# Side-chain edits in a nanobody designed against a Bacillales transposase

Target, a transposase from Bacillales (possibly a single domain): MKNKLYVSILHRQVYPGPNVAPWEFAIEADSRVEEVFSKLFSQISDVELTNFLRSHLPAIPYHLDKENHQIDLRTMKLYALVHEYGDEESKKFVESLPYFR

Starting nanobody, numbered sequentially along the chain: QVQLVETGGGLVQAGGSLRLSCATSGFSIIGLNVGWYRQAPGKERELVASITYNGDINYADSVKGRFTISRDNAKNTISLEMNSLKPDDTAVYYCNIRSPIRSSGQNWGQGTQVTVSS

The predicted pose of the binder on its target:
Amino acid sequence: MKNKLYVSILHRQVYPGPNVAPWEFAIEADSRVEEVFSKLFSQISDVELTNFLRSHLPAIPYHLDKENHQIDLRTMKLYALVHEYGDEESKKFVESLPYFR
Amino acid sequence: QVQLVETGGGLVQAGGSLRLSCATSGFSIIGLNVGWYRQAPGKERELVASITYNGDINYADSVKGRFTISRDNAKNTISLEMNSLKPDDTAVYYCNIRSPIRSSGQNWGQGTQVTVSS
């Protein structure tokens, strides 16, 4: 069963209604697609936690560029999902992004 | 949480240069509009420079030819190179990001002080 969902990539959230919180994209998706969004958001959060721990542990090397790349990769996957399941406005926006294809 | 941290401010003599940097954390700036704003004491916050998500750059008239904004999506950083600084450029400078698609929430940094002495 597909439901209308409201996604904020900036805040890494999926909402069940348009008045819950600020969002950027409306999508129609089933529970499997919703779980993929949640997994990608969780993976970005895990990278963020790893960055925090590394920056506070003096014996561990820290390479911000690798972590930013991991966040960027997941962000592009999130935009690809928005392109597939989003409304026409959302699809046009994603098609206008650099590196989309 | 989404965080924006500005660095590079300070005290500089008129005619000098500074480079401001904004580090973003916990999100990618891919797909977002970014910019630098400033607020002098007793004044409203004003746009200094912006870059849209697809690369269009705008400058306030008062800084054209002296300031250069850049973004590095891979490093999630936004920079402002400020040359030929004037006392009128004295302000707190703020980094800003926002969605180009909806007018929902903007994110601001805490600001960095730039002081230009005569």

All structures and binding effects described here come from computation, not measurement.

## Trial 1: G31N

The predicted effect of G31N is reduced target engagement relative to the template, the best design so far and here the starting sequence. Binder G31, in CDR1, lies at the edge of contact with target Y79, F93 and L97. A polar amide may suit these largely hydrophobic neighbors poorly, but the variant cannot be placed reliably, so the cause is uncertain. The edit is dropped.

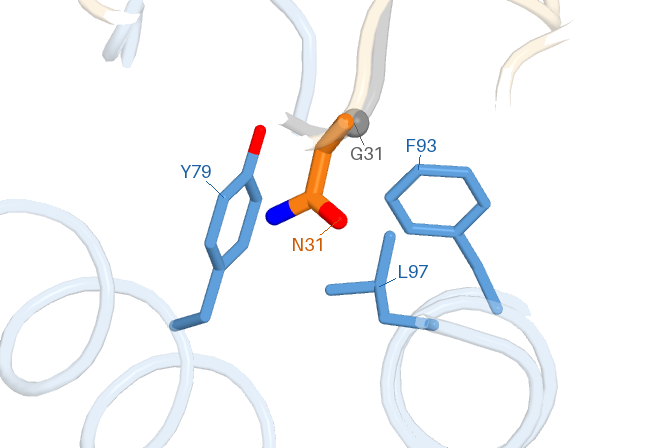
G31N overlaid on the template's pose near target Y79, F93 and L97, with the old side chain gray, the new one orange and target residues blue. In every panel, a dashed line is a polar contact in that particular model; only those that persist from model to model count as bonds in the text.

## Trial 2: I101F, G105S, N107D

Under the CDR3 edits I101F, G105S and N107D, predicted binding is essentially unaffected. Binder F101 keeps isoleucine's contacts with target F25 and F93, and trades E24 for E89 and S90. The binder's S105 and D107 only graze the target. Binder S99 gains contact with target E24, while R102 loses its hydrogen bond to the target W23 backbone and S104 leaves target P22. Gains and losses may cancel, and the template is unchanged.

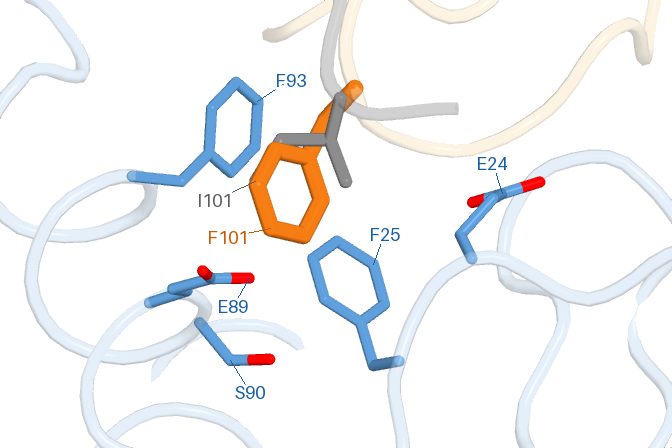
I101F with target E24, F25, E89, S90 and F93.

## Trial 3: G105V

Modelled binding by the G105V variant surpasses that of the template. Binder G105 only brushes target L10, whereas valine rests against target L10, H11, P22, W23 and E24. Its compact, branched side chain probably fills space that glycine leaves empty. Binder L32 also gains contact with target L10, and S99 meets and hydrogen-bonds to target E24, although S104 loses target P22. This variant becomes the template.

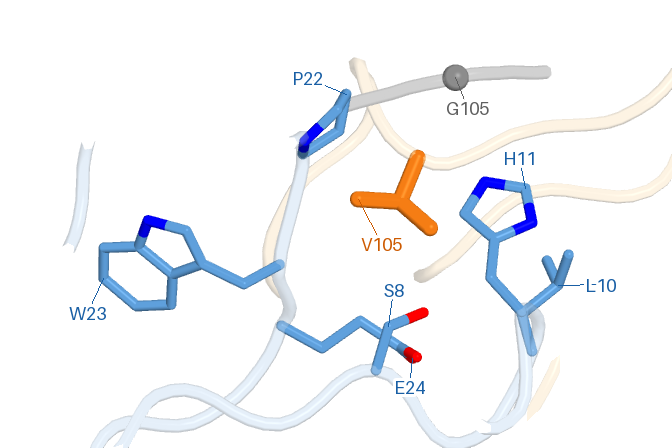
G105V with target S8, L10, H11, P22, W23 and E24.

## Trial 4: L32K

With L32K in CDR1, binding is expected to stay level with the template. Lysine preserves leucine's contact with target L10 and adds a salt bridge to target E24 and a hydrogen bond to target Y79. Binder N107 also gains a hydrogen bond to target H11. The cost of stripping water from a charged group may offset these additions. L32 is retained.

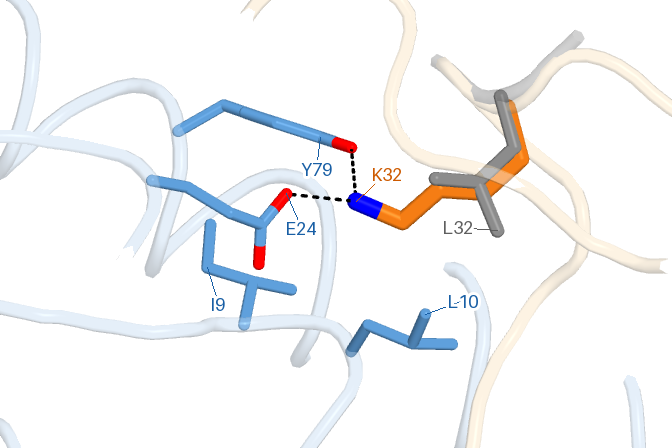
L32K with target I9, L10, E24 and Y79.

## Trial 5: S28N, N54Y, P100M

When S28N, N54Y and P100M are introduced, predicted binding is greatly weakened. In the template, binder S28 in CDR1 hydrogen-bonds to target D72 and lies against D72 and T75. Binder P100 in CDR3 meets target F93, and N54 in CDR2 has no persistent partner. The variant has no dependable bound model. Disturbing the serine's bond or removing the rigid proline could be responsible, but the edits cannot be separated, and none is kept.

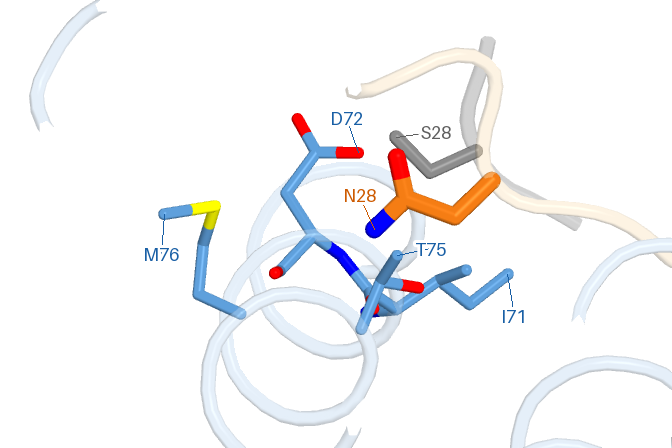
S28N overlaid on the template's pose near target I71, D72, T75 and M76.

## Trial 6: Y53R

The computed effect of Y53R on target engagement is a large reduction. Binder Y53, in CDR2, sets its ring against target F93, S96 and L97 and hydrogen-bonds to S96. With arginine, no binding arrangement is predicted with confidence. This single edit suggests that a flexible, charged side chain is a poor substitute for an aromatic ring on this mostly nonpolar patch. Y53 stays.

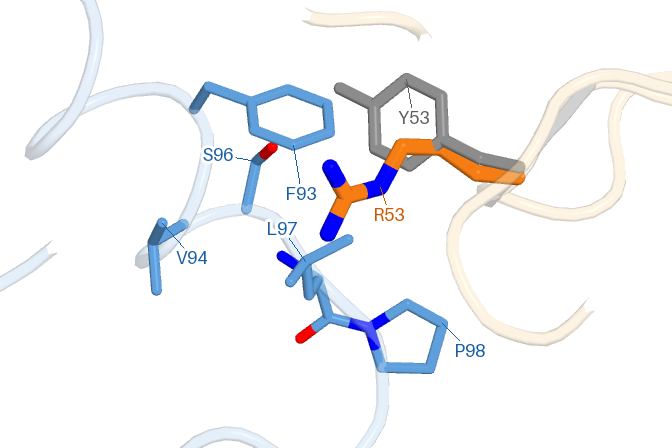
Y53R overlaid on the template's pose near target F93, V94, S96, L97 and P98.

## Trial 7: L32A

Under L32A, predicted binding is worse. Alanine still reaches target L10, but binder I30 loses its backbone hydrogen bond to target Y79. Since lysine is tolerated here and alanine is not, a longer side chain may be needed to cover L10 or to support CDR1. The template keeps L32.

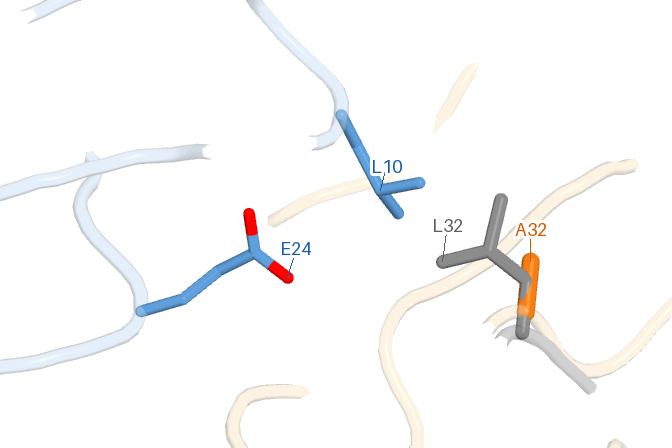
L32A with target L10 and E24.

## Trial 8: I30T, Y53R

Predicted binding by the I30T/Y53R variant trails that of the template by a wide margin. Binder I30 normally lies against target D72 and M76, and threonine offers that methionine less nonpolar surface. Arginine again removes the ring facing target F93 and L97, and the variant's placement is unresolved. Y53R alone causes a large decline, so the effect of I30T remains unknown. Both edits are discarded.

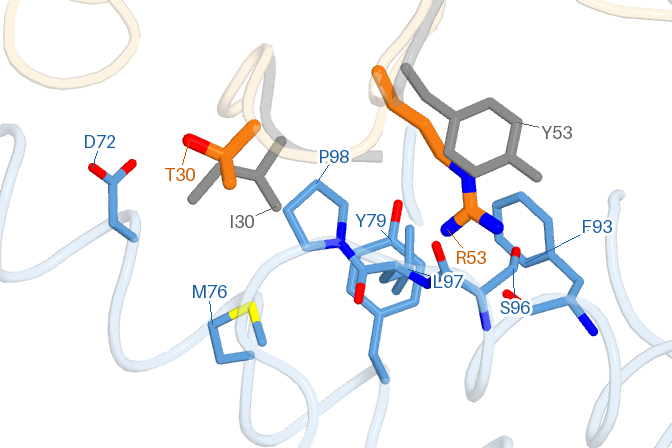
I30T and Y53R overlaid on the template's pose near target D72, M76, Y79, F93, S96, L97 and P98.

## Trial 9: G31Y, R98N, I101M

With G31Y, R98N and I101M, binding is expected to remain about level with the template. Binder Y31 lies against target Y79, L97 and P98 and hydrogen-bonds to the P98 backbone, so lack of room is unlikely to explain trial 1. Binder M101 preserves isoleucine's contacts, and position 98 stays marginal to target L10.

Binder N107 gains a hydrogen bond to target H11, but I30 loses its contact with target D72 and its bond to Y79, and binder L32 leaves target L10. The tyrosine's gains may come at its CDR1 neighbors' expense. The template is unchanged.

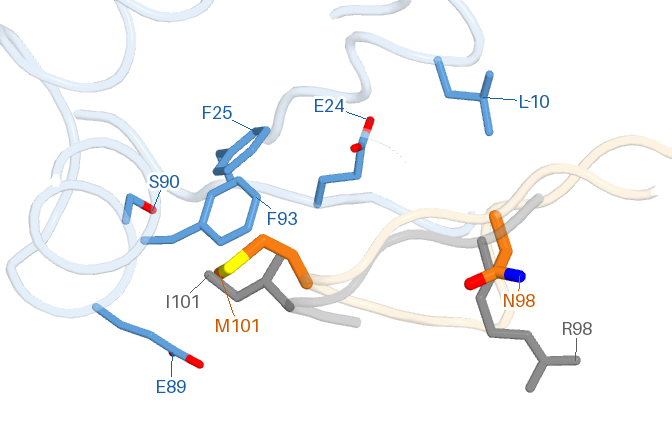
I101M and R98N with target L10, E24, F25, E89, S90 and F93.

## Trial 10: I97L

When I97L is introduced into CDR3, modelled binding is left essentially unchanged. The binder's isoleucine sits against target L10, while leucine, equal in size but branched differently, makes only glancing contact. Close packing from this position therefore seems to contribute little. Binder I97 is retained.

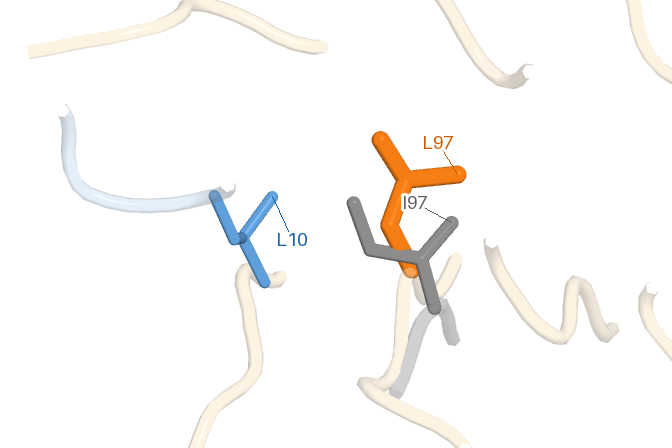
I97L with target L10.

## Trial 11: Y53S, V105S

The predicted effect of Y53S with V105S is sharply reduced target engagement. Small polar serines replace both the ring facing target F93 and L97 and the valine nestled among target L10, H11, P22, W23 and E24. No reliable complex emerges. Losing nonpolar surface at both sites is a plausible cause, though the share of each is unknown. Neither edit is kept.

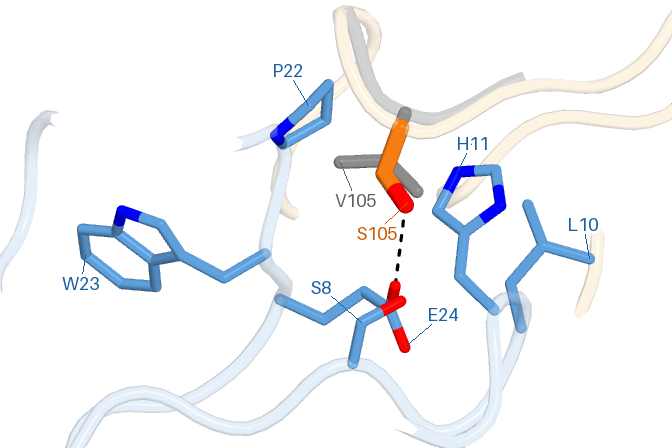
V105S with target S8, L10, H11, P22, W23 and E24.

## Trial 12: Y53L, V105N

Under Y53L and V105N, predicted binding is much worse. Leucine keeps binder position 53 hydrophobic but lacks the flat ring and the hydroxyl that bonds to target S96. Asparagine brings a polar amide to valine's site near target L10 and P22. The variant's position on the target is uncertain, and either change could account for the loss. The template stands.

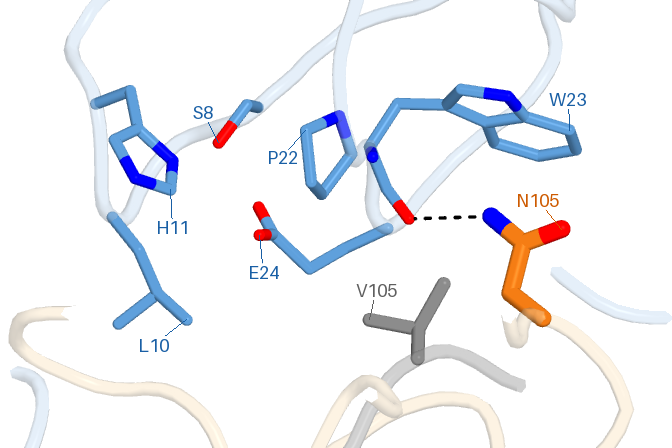
V105N with target S8, L10, H11, P22, W23 and E24.

## Trial 13: G26K, N54L

Computed binding by the G26K/N54L variant surpasses that of the template. Binder K26, in CDR1, keeps glycine's backbone hydrogen bond to target R12 and adds contact with target E48, whose negative charge may favor lysine. Binder L54 reaches target P98, a nonpolar partner that asparagine does not engage steadily. Framework N76 of the binder gains contact with target N68, while V105 loses target H11. Either edit could supply the benefit, and both enter the template.

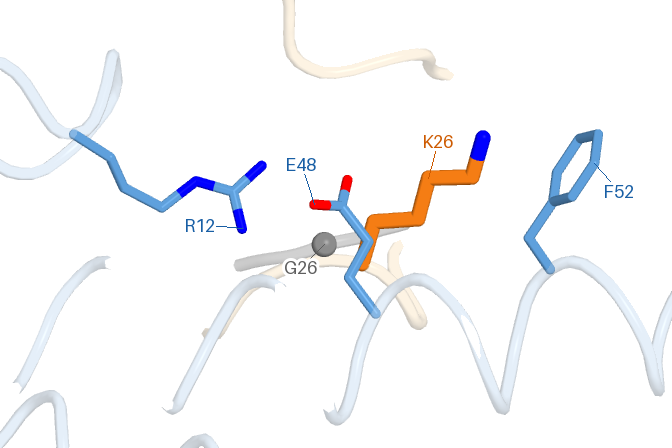
G26K with target R12, E48 and F52.

## Trial 14: F27S, R102N, N107Y

With F27S, R102N and N107Y, binding is expected to increase relative to the template. Binder N107 only skims target L10, whereas tyrosine lies against L10 and H11 and hydrogen-bonds to H11. Binder N102 exchanges arginine's contacts with target W23 and E24 for a hydrogen bond to the W23 backbone. Binder F27 is by now peripheral, as is the serine replacing it.

Binder N76 bonds to target D72 and V105 regains target H11, while binder L54, I101 and V105 lose target P98, E89 and W23, respectively. The new ring is a plausible contributor, but no edit is isolated. All three are carried forward.

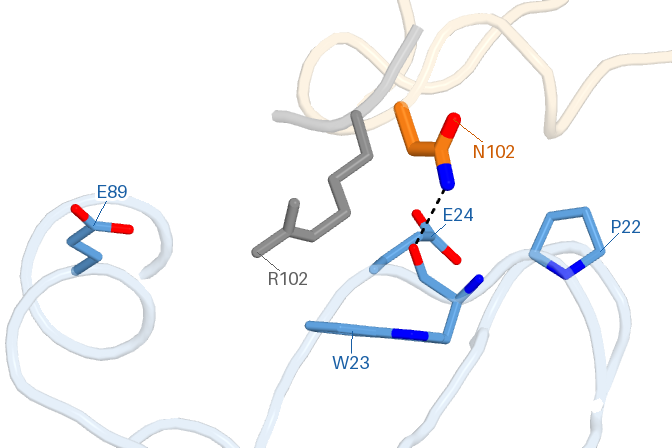
R102N with target P22, W23, E24 and E89.

## Trial 15: S28L, P100W

When S28L and P100W are introduced, predicted binding is severely weakened. Leucine cannot reproduce binder S28's hydrogen bond to target D72 and finds no lasting contact, while binder W100 still meets target F93. The binder shifts, losing hydrogen bonds from its K26, K75 and N76 to target R12, N68 and D72, respectively. New interactions, including a salt bridge from binder K26 to target E48, apparently do not compensate. Either edit could drive the shift, and both are dropped.

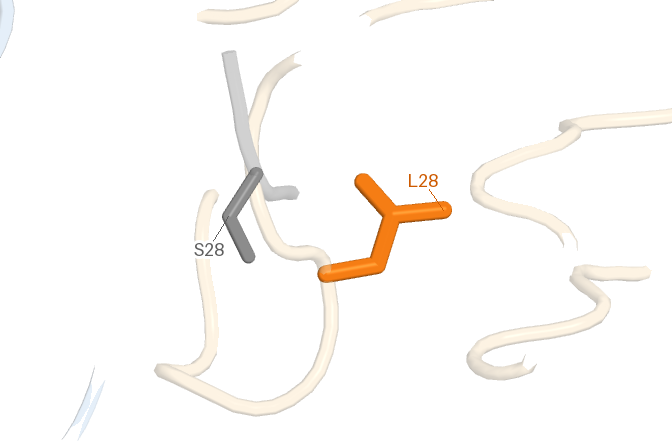
S28L, with the previous binder overlaid on the new pose and no target residue near enough to draw.

## Trial 16: K26L, Y107I

The modelled effect of K26L with Y107I is a steep fall in target engagement. Binder L26 contacts target L10 but gives up R12 and E48. Binder I107 keeps target L10 but loses H11, hydrogen bond included. Binder K75 and N76 also lose their bonds to target N68, and S28 fits less closely against target D72. New contacts with target F52, I71 and W23 seem a poor exchange for these polar interactions. The template is unchanged.

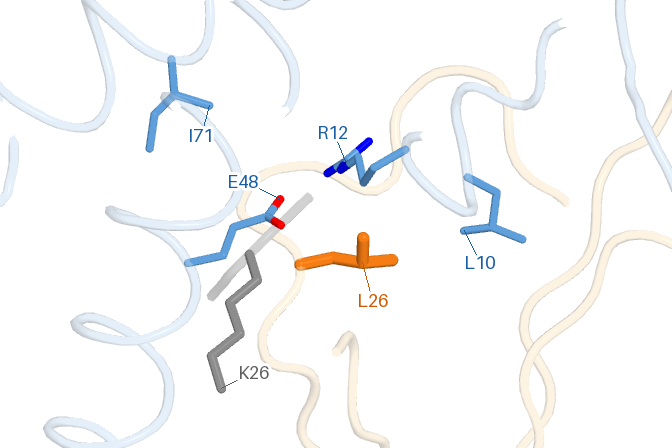
K26L with target L10, R12, E48 and I71.

## Trial 17: S28D, P100V, Q106N

Under S28D, P100V and Q106N, predicted binding is far worse, and no trustworthy bound structure results. Aspartate would put a negative charge beside target D72, where serine forms a hydrogen bond. Valine removes the proline facing target F93, while binder Q106 is only on the fringe of target L10 and H11. Charge repulsion is plausible, but every S28 edit so far accompanies a P100 edit, leaving the cause open. None is kept.

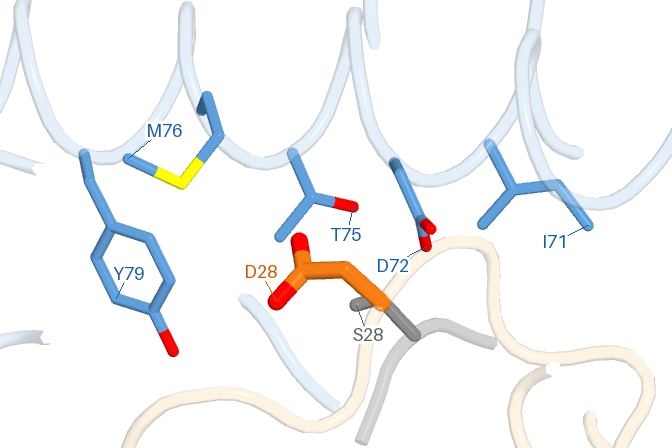
S28D overlaid on the template's pose near target I71, D72, T75, M76 and Y79.

## Trial 18: K26G, S28T, Y53L

Predicted binding by the K26G/S28T/Y53L variant falls far behind that of the template. Glycine removes the side chain that reaches target E48, threonine adds a methyl group beside target D72 and T75, and leucine replaces the ring against target F93 and L97. The variant cannot be positioned with confidence. Y53L also features in the large decline of trial 12, but neither trial isolates it. The template stands.

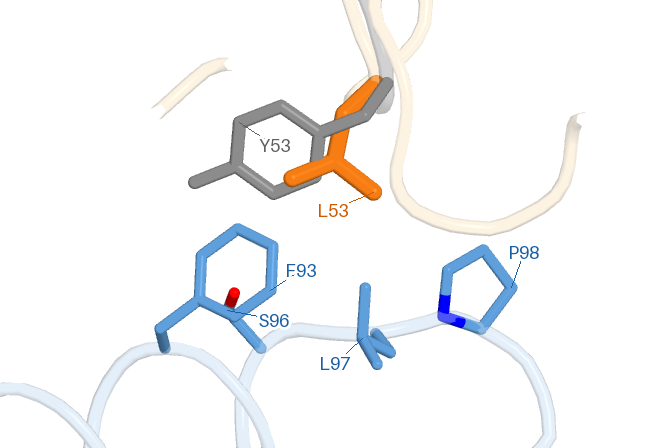
Y53L overlaid on the template's pose near target F93, S96, L97 and P98.

## Trial 19: K26G, Y53F, Y107N

With K26G, Y53F and Y107N, binding is expected to decrease greatly. Binder F53 preserves the contacts with target F93 and L97, but G26 only grazes target R12 and E48, and N107 loses its hold on target L10 and H11. Binder I101 leaves target E24, while V2 and V105 gain target L10 and W23, respectively. The contacts implicate the reversions at 26 and 107 more than the missing hydroxyl at 53, without proving it. The edits are discarded.

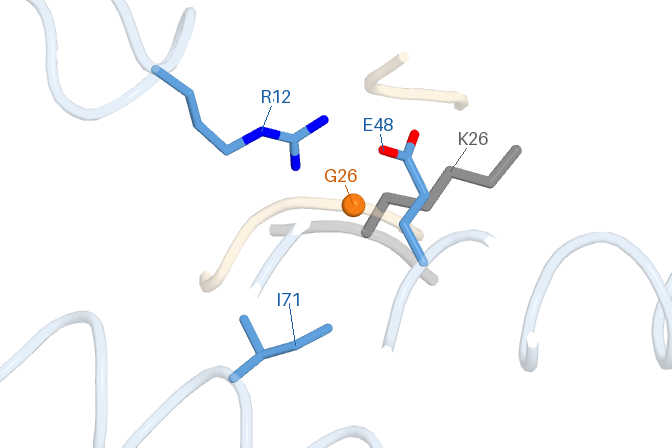
K26G with target R12, E48 and I71.

## Final design and target preferences

The best design is the template from trial 14, carrying G26K, F27S, N54L, R102N, G105V and N107Y. It is predicted to bind far better than the starting nanobody, with a confidently modelled interface.

Final sequence: QVQLVETGGGLVQAGGSLRLSCATSKSSIIGLNVGWYRQAPGKERELVASITYLGDINYADSVKGRFTISRDNAKNTISLEMNSLKPDDTAVYYCNIRSPINSSVQYWGQGTQVTVSS

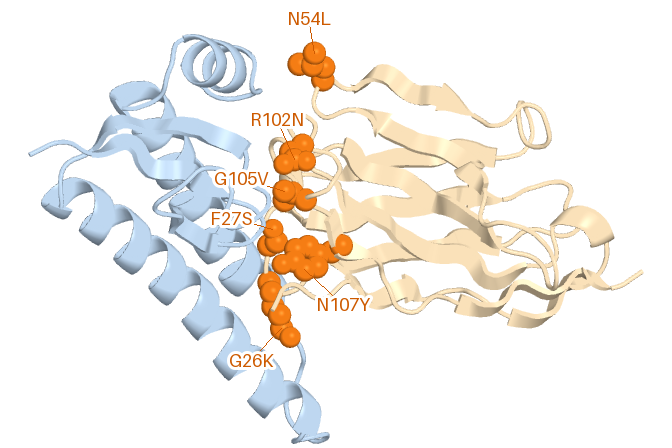
The final complex, with the target pale blue, the binder pale orange and side chains that differ from the start as orange spheres.

In CDR3, the predictions favor a compact hydrophobic residue at 105 against target L10, H11, P22 and E24; valine is the only improvement traced to a single edit. They also support, less directly, tyrosine at 107, which offers both a ring and a hydrogen bond to the target L10/H11 loop. Binder S99 and N102 bond to target E24 and the W23 backbone, respectively. Position 101 appears to accept several large hydrophobic residues against target F25 and F93.

In CDR2, the predictions favor an aromatic residue at 53 against target F93 and L97, with tyrosine best supported. In CDR1, they favor lysine at 26 near target R12 and E48, a small hydrogen-bonding serine at 28 beside target D72, and a long side chain at 32 against target L10. Binder I30 contacts target M76 and bonds through its backbone to Y79, while framework K75 and N76 bond to target N68.

The edits most clearly disfavored are Y53R, G31N and L32A. Replacing binder S28 or P100, making position 105 polar, or giving up K26 and Y107 also looks risky, although that evidence comes from combined edits. Extra contacts alone do not ensure better predicted binding, and the favored designs add them while keeping the hydrogen bonds to target R12, N68 and D72.